Scientist: The target is a SET domain-containing protein from the Microgenomates group: MFFIPRDSFEILKTKKKGRGVFALQPIKSGTVIGEYSGKRLPYHKIDPQDYEYLMYLTDKVGIVADKTQIGVHLLNHSCDPNCTMDIKKISIKFVAIRDIQLHEELTISYRYPPQGTCTKCEHKCFCGSPKCLGTMHTPKDVYDL

The starting design is a 63-residue minibinder: QKKIAPFPMDSNGNFINIPKDPKILKKILKSFKMSDEDLEEYGKKLFRHLGLTDEDFEEALKQ

Computed backbone of the complex, before any changes:
């Protein structure tokens, strides 16, 4: 679900990332973009292979977003994102962490766990940022707790 | 391409609500193509962060 006006953003097909969300007007840092909405399921009922949009919410429950609905689940990964997840006990809100310009894509970090050394990465990143890591996976030294 | 986030974080960047069940944790991490070696290394680190032991991790994986 988006909390910003429907005429303030558009959804476009991208060449390499599927659909993306783009600003149709400037968005100020601190703006609450929306909330991750969908069916809430206990983890034992979730097979990740069956879902396109999934968010792990609590130690027991995940949220599966409906791919036919418009919502913050459509935001792509960037290595230099302009939004972040703000998680409460029962909700995940997406929040702008800097000013977003007209026509700029709204992005988060997916923070995929580290992948070992490999010659072929199945999760290549096409965010286009100068800071792009080439992969959606987090480096081992950054992912450490 | 699937848009799945592995773990939520708070506003300070700390991981929250990480599942303590190693079978569920293994399933999540394997869905992101983490190797068995990396899963063991980072799975133990995650358990230690949650106040659990390496033995807790290893025992739970045998189930």
């Amino acid at each position: 679900m988006f909390f910003i006006p429907r005429d303030s953003f558009e959804i476009l097909k991208t060449k390499k990332k599927g659909r993306g969300v783009f600003a149709l007007q400037p968005i100020k840092s601190g703006t609450v973009i929306g909330e991750y909405s969908g069916k809430r399921l206990p983890y034992h009922k979730i097979d990740p292979q069956d879902y396109e949009y999934l968010m792990y919410l609590t130690d027991k429950v995940g949220i599966v977003a409906d791919k036919t609905q418009i919502g913050v689940h459509l935001l792509n990964h960037s290595c230099d994102p302009n939004c972040t997840m703000d998680i409460k006990k029962i909700s995940i809100k997406f929040v702008a962490i800097r000013d977003i310009q007209l026509h700029e894509e709204l992005t988060i970090s997916y923070r995929y766990p580290p992948q070992g050394t490999c010659t072929k990465c199945e999760h290549k990143c096409f965010c286009g940022s100068p800071k792009c890591l080439g992969t959606m996976h987090t480096p081992k030294d950054v992912y450490d707790l | 391409q699937k848009k799945i986030a592995p773990f939520p974080m708070d506003s300070n960047g700390n991981f929250i609500n990480i599942p303590k069940d190693p079978k569920i944790l293994k399933k999540i991490l394997k869905s992101f193509k983490m190797s068995d070696e990396d899963l063991e290394e980072y799975g133990k680190k995650l358990f230690r962060h949650l106040g659990l032991t390496d033995e807790d991790f290893e025992e739970a994986l045998k189930q």

How does it sit?

Colleague: Its opening loop runs between target residues Glu52 to Tyr56 and Tyr110 to Tyr112. Its first helix meets target Tyr43, Pro48 and Pro113, and its second reaches Lys140 and Leu145. All structures and binding changes here are computed, with no measurement to confirm them.

Scientist: What do the binder replacements p.Ile4Leu and p.Lys33Gln do?

Colleague: Ile4 rests against target Leu54 and Tyr56, and Lys33 forms a salt bridge with target Glu122. Predicted affinity is about unchanged, so the start remains the running best. Leu4 faces target Tyr112 and His123 instead, while Gln33 hydrogen-bonds to Glu122, perhaps an even exchange.

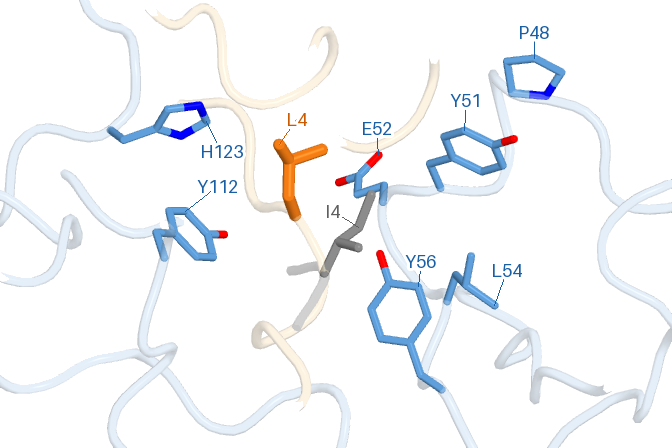
The replacement p.Ile4Leu near target Leu54, Tyr56, Tyr112 and His123, with the old side chain gray, the new orange and target residues blue. Throughout, dashed lines are the polar contacts of just the one model drawn; the discussion ignores those that don't recur across predictions.

Scientist: And p.Ile4Pro with p.Ser31Gln?

Colleague: Ile4 starts as before, and Ser31 touches target Pro48. The modelled interaction gets stronger, making this the running best. Pro4 meets target Tyr112 and His123, and Gln31 lies against target Tyr51. Proline may stiffen the loop, but either replacement could be responsible.

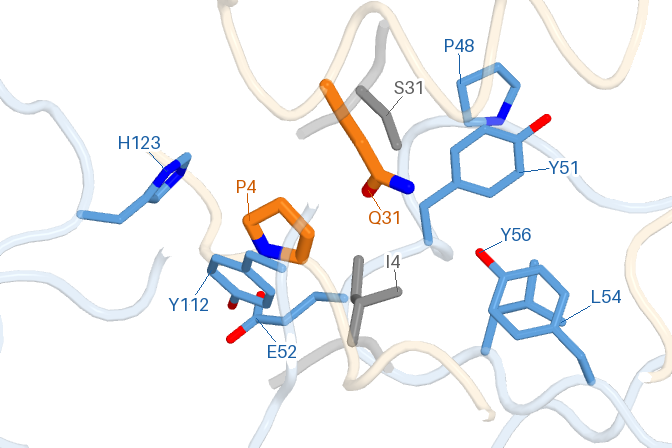
The replacements p.Ile4Pro and p.Ser31Gln with target Pro48, Tyr51, Tyr112 and His123.

Scientist: What about p.Asn17Gln and p.Glu41Leu?

Colleague: Asn17 hydrogen-bonds to target Tyr43 and the Leu57 backbone, while Glu41 pairs with target Lys140. This design underperforms in silico and is dropped. Gln17 stays against the target strand without those hydrogen bonds, and Leu41 has no lasting contact. Either polar loss could matter.

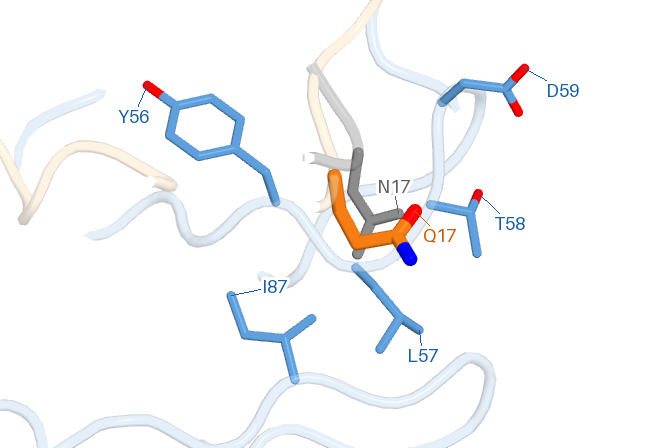
The replacement p.Asn17Gln beside target Tyr56, Leu57 and Thr58.

Scientist: How does p.Pro8Ser fare?

Colleague: Pro8 lies against target Tyr56. Predicted affinity falls, so proline stays. Ser8 adds a hydrogen bond to that tyrosine's backbone, but binder Met34 loses target Pro113. In this setting, the bond may not repay a looser loop.

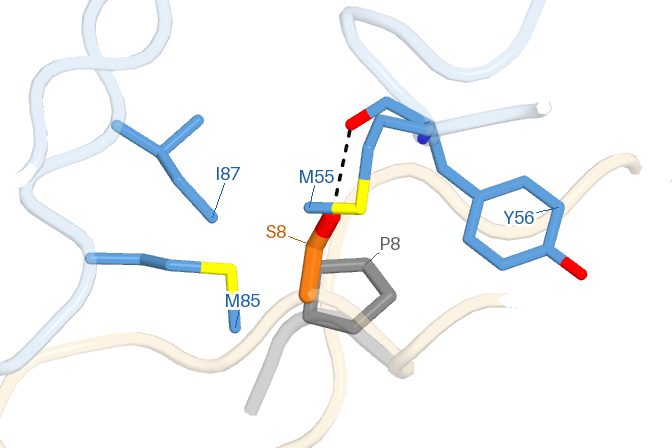
The replacement p.Pro8Ser near target Tyr56 and Ile87.

Scientist: And p.His49Val, in the second helix?

Colleague: His49 touches target Leu145. The modelled interaction holds roughly level, and the running best stands. Val49 has no persistent partner, suggesting that the histidine's contact contributes little.

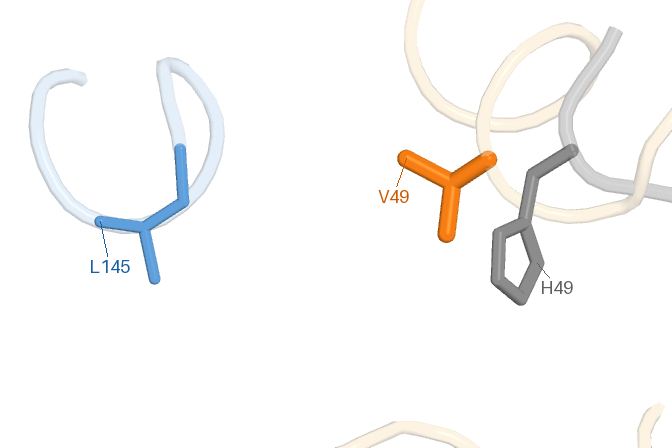
The replacement p.His49Val beside target Leu145.

Scientist: What happens with p.Lys27Ser?

Colleague: Lys27, in the first helix, leans on target Tyr51. The design performs about equally in silico and is not kept. Ser27 still reaches that ring, so a long, charged side chain seems unnecessary here.

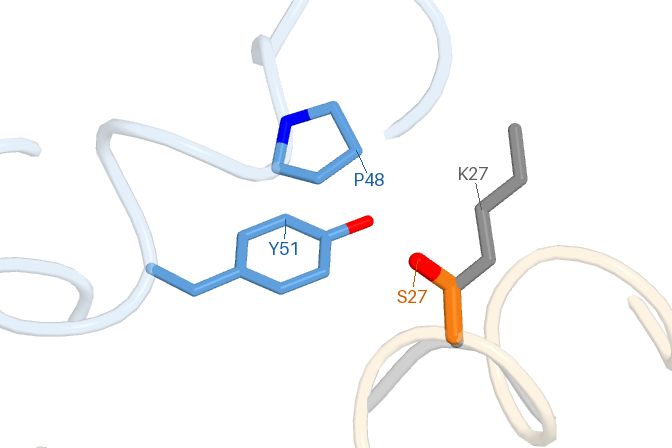
The replacement p.Lys27Ser with target Pro48 and Tyr51.

Scientist: What does p.Ala5Lys do?

Colleague: Ala5, in the opening loop, touches only target Leu54. Predicted affinity rises, and this becomes the running best. Lys5 reaches among target Tyr36, Tyr53, Met55, His73 and Tyr110, hydrogen-bonding to Tyr110 and the His73 backbone. This aromatic pocket probably suits lysine because the rings can surround its hydrocarbon stem while its amine finds polar partners. Elsewhere, binder Lys20 gains a salt bridge with target Asp59.

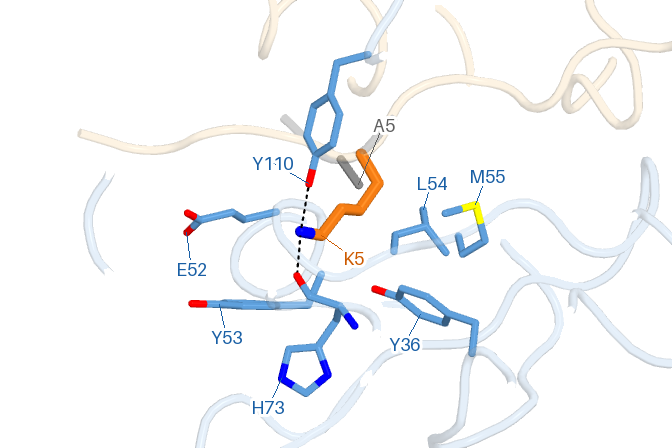
The replacement p.Ala5Lys among target Tyr36, Tyr53, His73 and Tyr110.

Scientist: And p.Lys3Tyr with p.Pro4Asp?

Colleague: Their backbones hydrogen-bond to target Glu52 and Tyr112 respectively, and Pro4 also rests on that tyrosine. The pair is computed to be strongly unfavorable and is discarded. The binder cannot be placed reliably, so no new contacts explain why. The replacements may disturb the loop leading to binder Lys5.

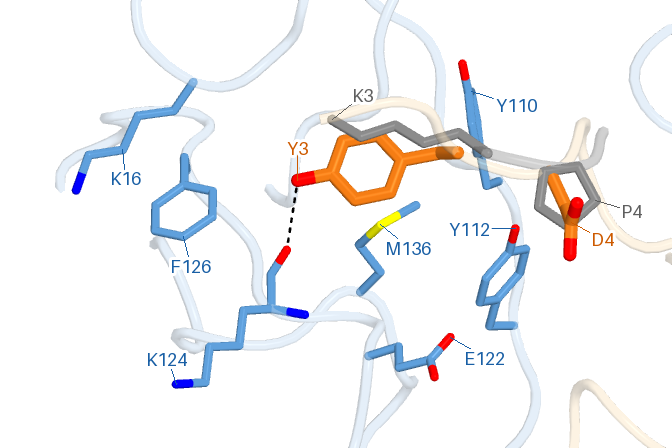
The replacements p.Lys3Tyr and p.Pro4Asp near target Tyr110, Tyr112 and Glu122.

Scientist: What about p.Lys5Ala with p.Asn17His?

Colleague: Lys5 fills the aromatic pocket, and Asn17 bonds to the backbone of target Tyr56 and Leu57. The modelled interaction gets weaker, so neither is kept. Ala5 only grazes the target, while His17 retains the Leu57 bond and meets target Ile87. The emptied pocket is the likely cost, given the earlier comparison of alanine and lysine alone.

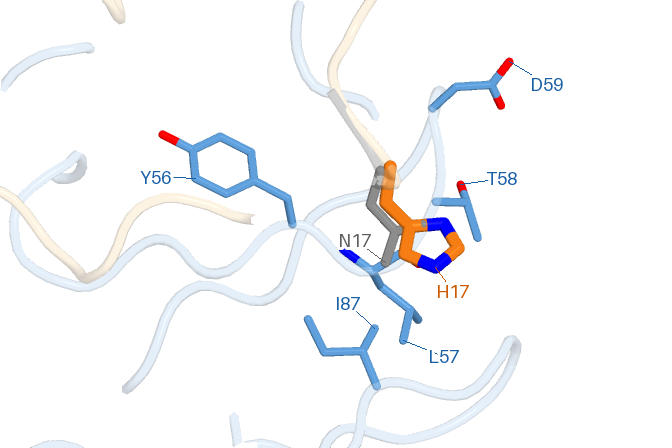
The replacement p.Asn17His beside target Leu57, Thr58 and Ile87.

Scientist: How do p.Ile28Asp and p.Phe32Trp fare?

Colleague: From the first helix, Ile28 contacts target Tyr51 and Tyr56, and Phe32 contacts target Tyr112 and Pro113. Predicted affinity falls sharply, and the running best stands. No dependable bound arrangement emerges. Burying a carboxylate could be costly, as could fitting a larger ring, but the effects cannot be separated.

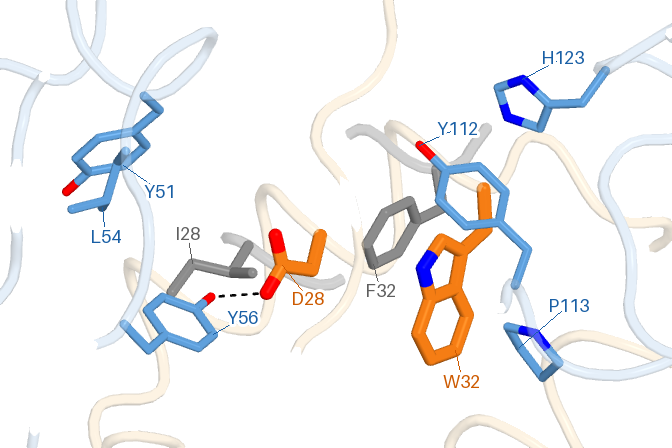
The replacements p.Ile28Asp and p.Phe32Trp with target Tyr51, Tyr56, Tyr112 and Pro113.

Scientist: And p.Pro4Lys with p.Asn17Leu?

Colleague: Pro4 sits on target Tyr112, and Asn17 bonds to the target strand at Tyr56 and Leu57. The design underperforms badly in silico and is set aside. Its placement is too uncertain to read contacts. Lysine lacks proline's rigidity and leucine's side chain cannot hydrogen-bond, so both may contribute.

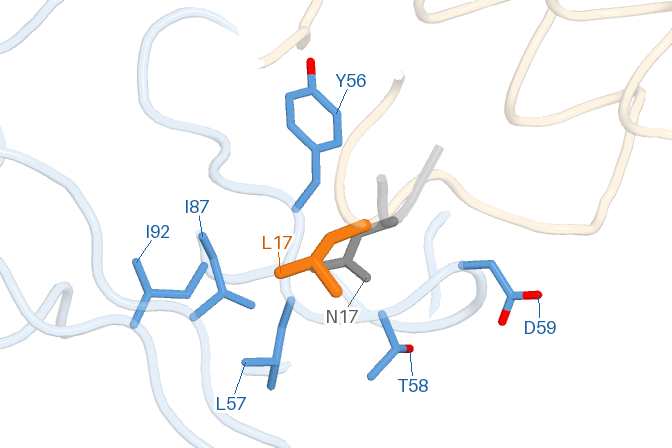
The replacement p.Asn17Leu, laid onto the earlier design's pose, near target Tyr56, Leu57 and Thr58.

Scientist: What comes of p.Lys20Arg and p.Phe32Ile?

Colleague: Lys20 pairs with target Asp59, and Phe32 covers target Tyr112 and Pro113. The modelled interaction gets much weaker, so both are dropped. There is no trustworthy structure to inspect. Since arginine keeps the charge, I suspect the lost aromatic ring, though nothing isolates it.

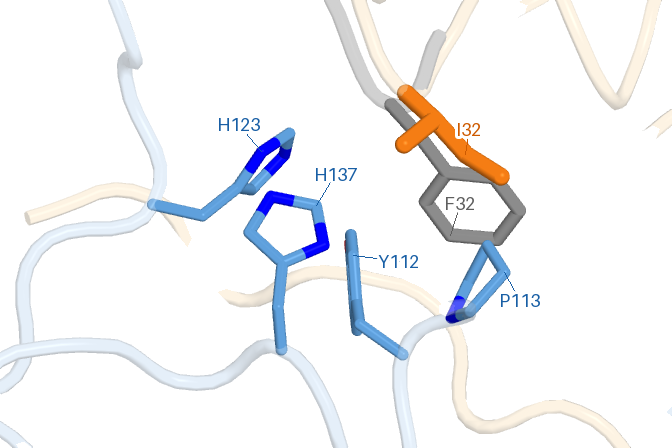
The replacement p.Phe32Ile near target Tyr112, Pro113 and His123.

Scientist: What about p.Phe15Leu?

Colleague: Phe15, a loop residue, touches target Arg111 and Tyr143. This design outperforms the running best in silico and takes its place. Leu15 meets target Leu145 instead, as does binder Tyr42, and binder Gln31 gains a hydrogen bond to the target Glu52 backbone. The Lys20 salt bridge disappears. A smaller hydrophobic side chain may let its neighbors settle more comfortably.

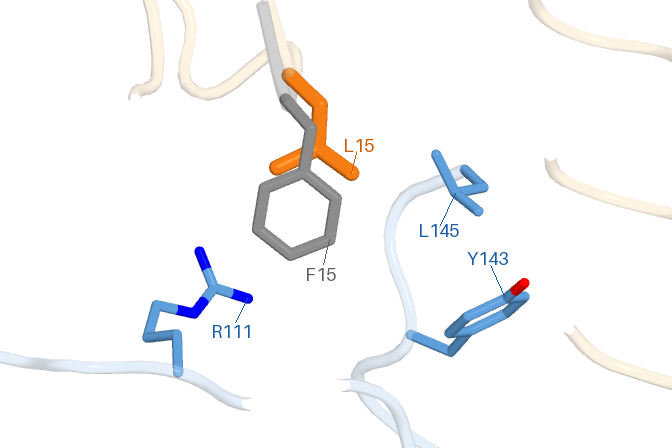
The replacement p.Phe15Leu with target Arg111, Tyr143 and Leu145.

Scientist: And p.Pro8Ser together with p.Ile18Leu?

Colleague: Pro8 now touches target Tyr56 and Ile87, while Ile18 just brushes target Asp59. The pair is computed to be favorable, and both carry forward. Ser8 bonds to the target Tyr56 backbone, and Leu18 settles against the same residue. Serine alone lowers predicted affinity in the earlier design, so Leu18 plausibly makes the difference, although the surrounding sequence has also changed.

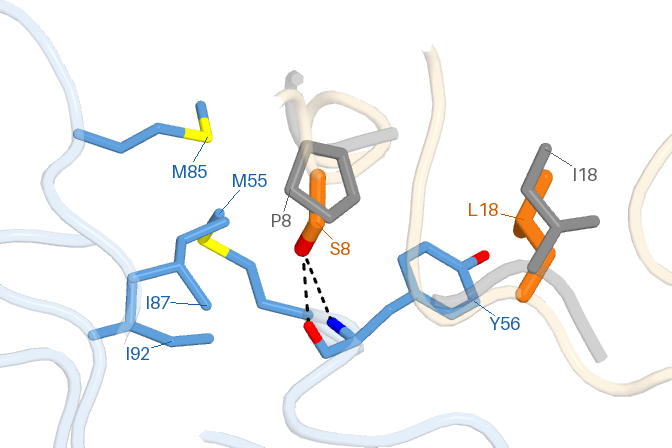
The replacements p.Pro8Ser and p.Ile18Leu near target Tyr56 and Ile87.

Scientist: What do p.Leu15Ile and p.Lys26Leu do?

Colleague: Leu15 contacts target Leu145, and Lys26, in the first helix, has no regular target partner. Predicted affinity rises, giving a new running best. Ile15 only skims target Tyr143 and Leu145, and Leu26 also lacks a partner. Binder Lys33 gains target His123 but loses its salt bridge to Glu122. These contacts do not explain the result.

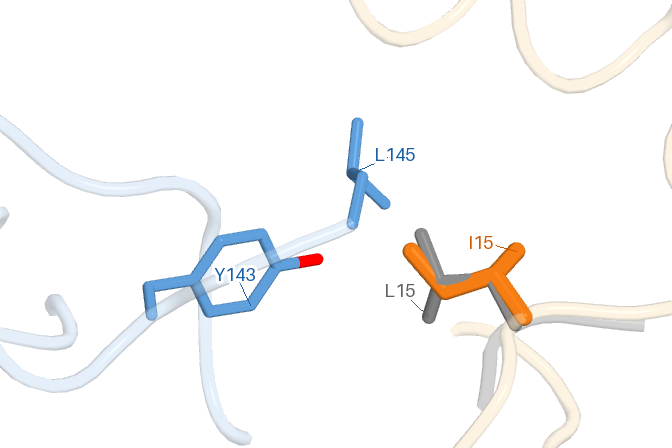
The replacement p.Leu15Ile beside target Tyr143 and Leu145.

Scientist: How about p.Lys27Tyr with p.Met34Thr?

Colleague: Lys27 lightly brushes target Pro48 and Tyr51, and Met34 rests on target Pro113. Predicted affinity falls steeply, so neither stays. Tyr27 meets target Tyr51, but Thr34 leaves Pro113, the binder shifts, and its Lys5 loses target Tyr36. Threonine may be too short to stand in for methionine, though either replacement could drive the shift.

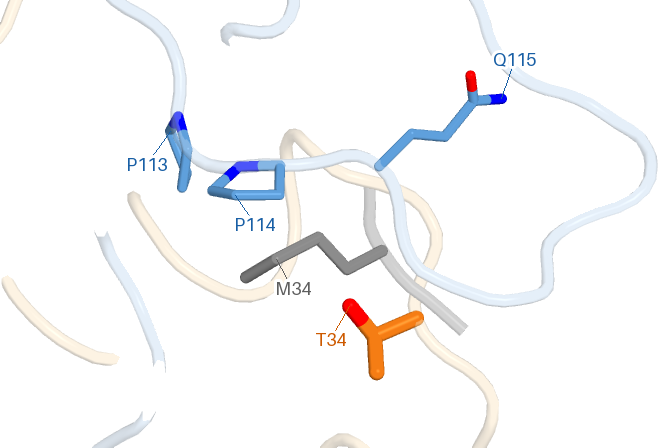
The replacement p.Met34Thr near target Pro113, Pro114 and Gln115.

Scientist: And p.Lys5Ser with p.Asn17Phe?

Colleague: Lys5 occupies the aromatic pocket, and Asn17 bonds to target Tyr43 and Leu57. The combination is computed to be highly unfavorable and is rejected. Ser5 bonds to the backbone of target Tyr51 and Leu54 but leaves the pocket unfilled. Phe17 lies along the target strand without hydrogen bonds. Both losses probably count.

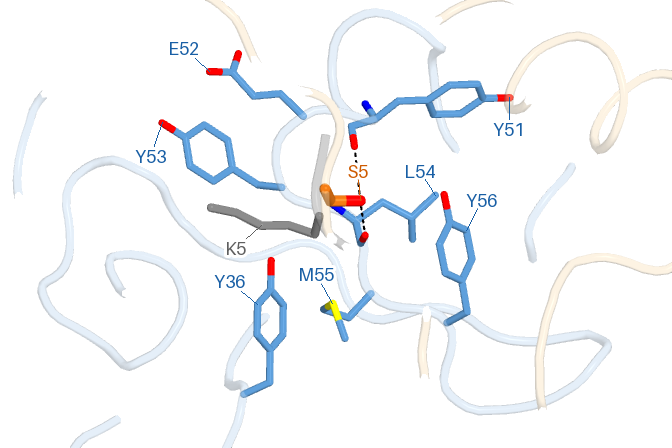
The replacement p.Lys5Ser among target Tyr36, Tyr51, Tyr53 and Leu54.

Scientist: Which design is best overall?

Colleague: The one carrying p.Ile4Pro, p.Ala5Lys, p.Pro8Ser, p.Phe15Ile, p.Ile18Leu, p.Lys26Leu and p.Ser31Gln: QKKPKPFSMDSNGNIINLPKDPKILLKILKQFKMSDEDLEEYGKKLFRHLGLTDEDFEEALKQ

It far outperforms the start in silico, and its interface is predicted with confidence.

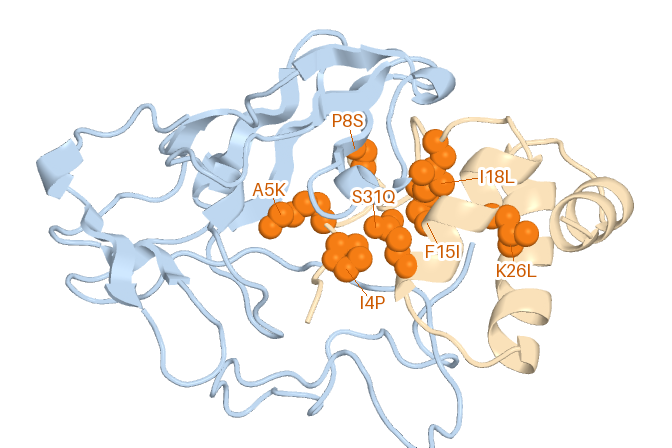
The whole final complex, with the target pale blue, the binder pale orange and side chains that differ from the start as orange spheres.

Scientist: So what does this target want from a binder?

Colleague: The predictions most clearly favor lysine at binder position 5, long enough to enter the pocket around target Tyr36, Tyr53 and Tyr110 and hydrogen-bond there. They also prefer an aliphatic side chain to phenylalanine at 15. Binder Pro4 with Gln31 is favored as a pair, as is Ser8 with Leu18 around target Tyr56.

With less certainty, because those replacements come in pairs, they favor keeping binder Asn17 to bond with the target backbone, hydrophobic Ile28 against target Tyr51 and Tyr56, and binder Phe32 and Met34 over target Pro113. The binder tolerates serine at 27 and valine at 49. The predictions argue against a short residue at 5, serine at 8 on its own, and combinations that put a charge at 4 or 28, replace Asn17, or resize the side chains at 32 and 34.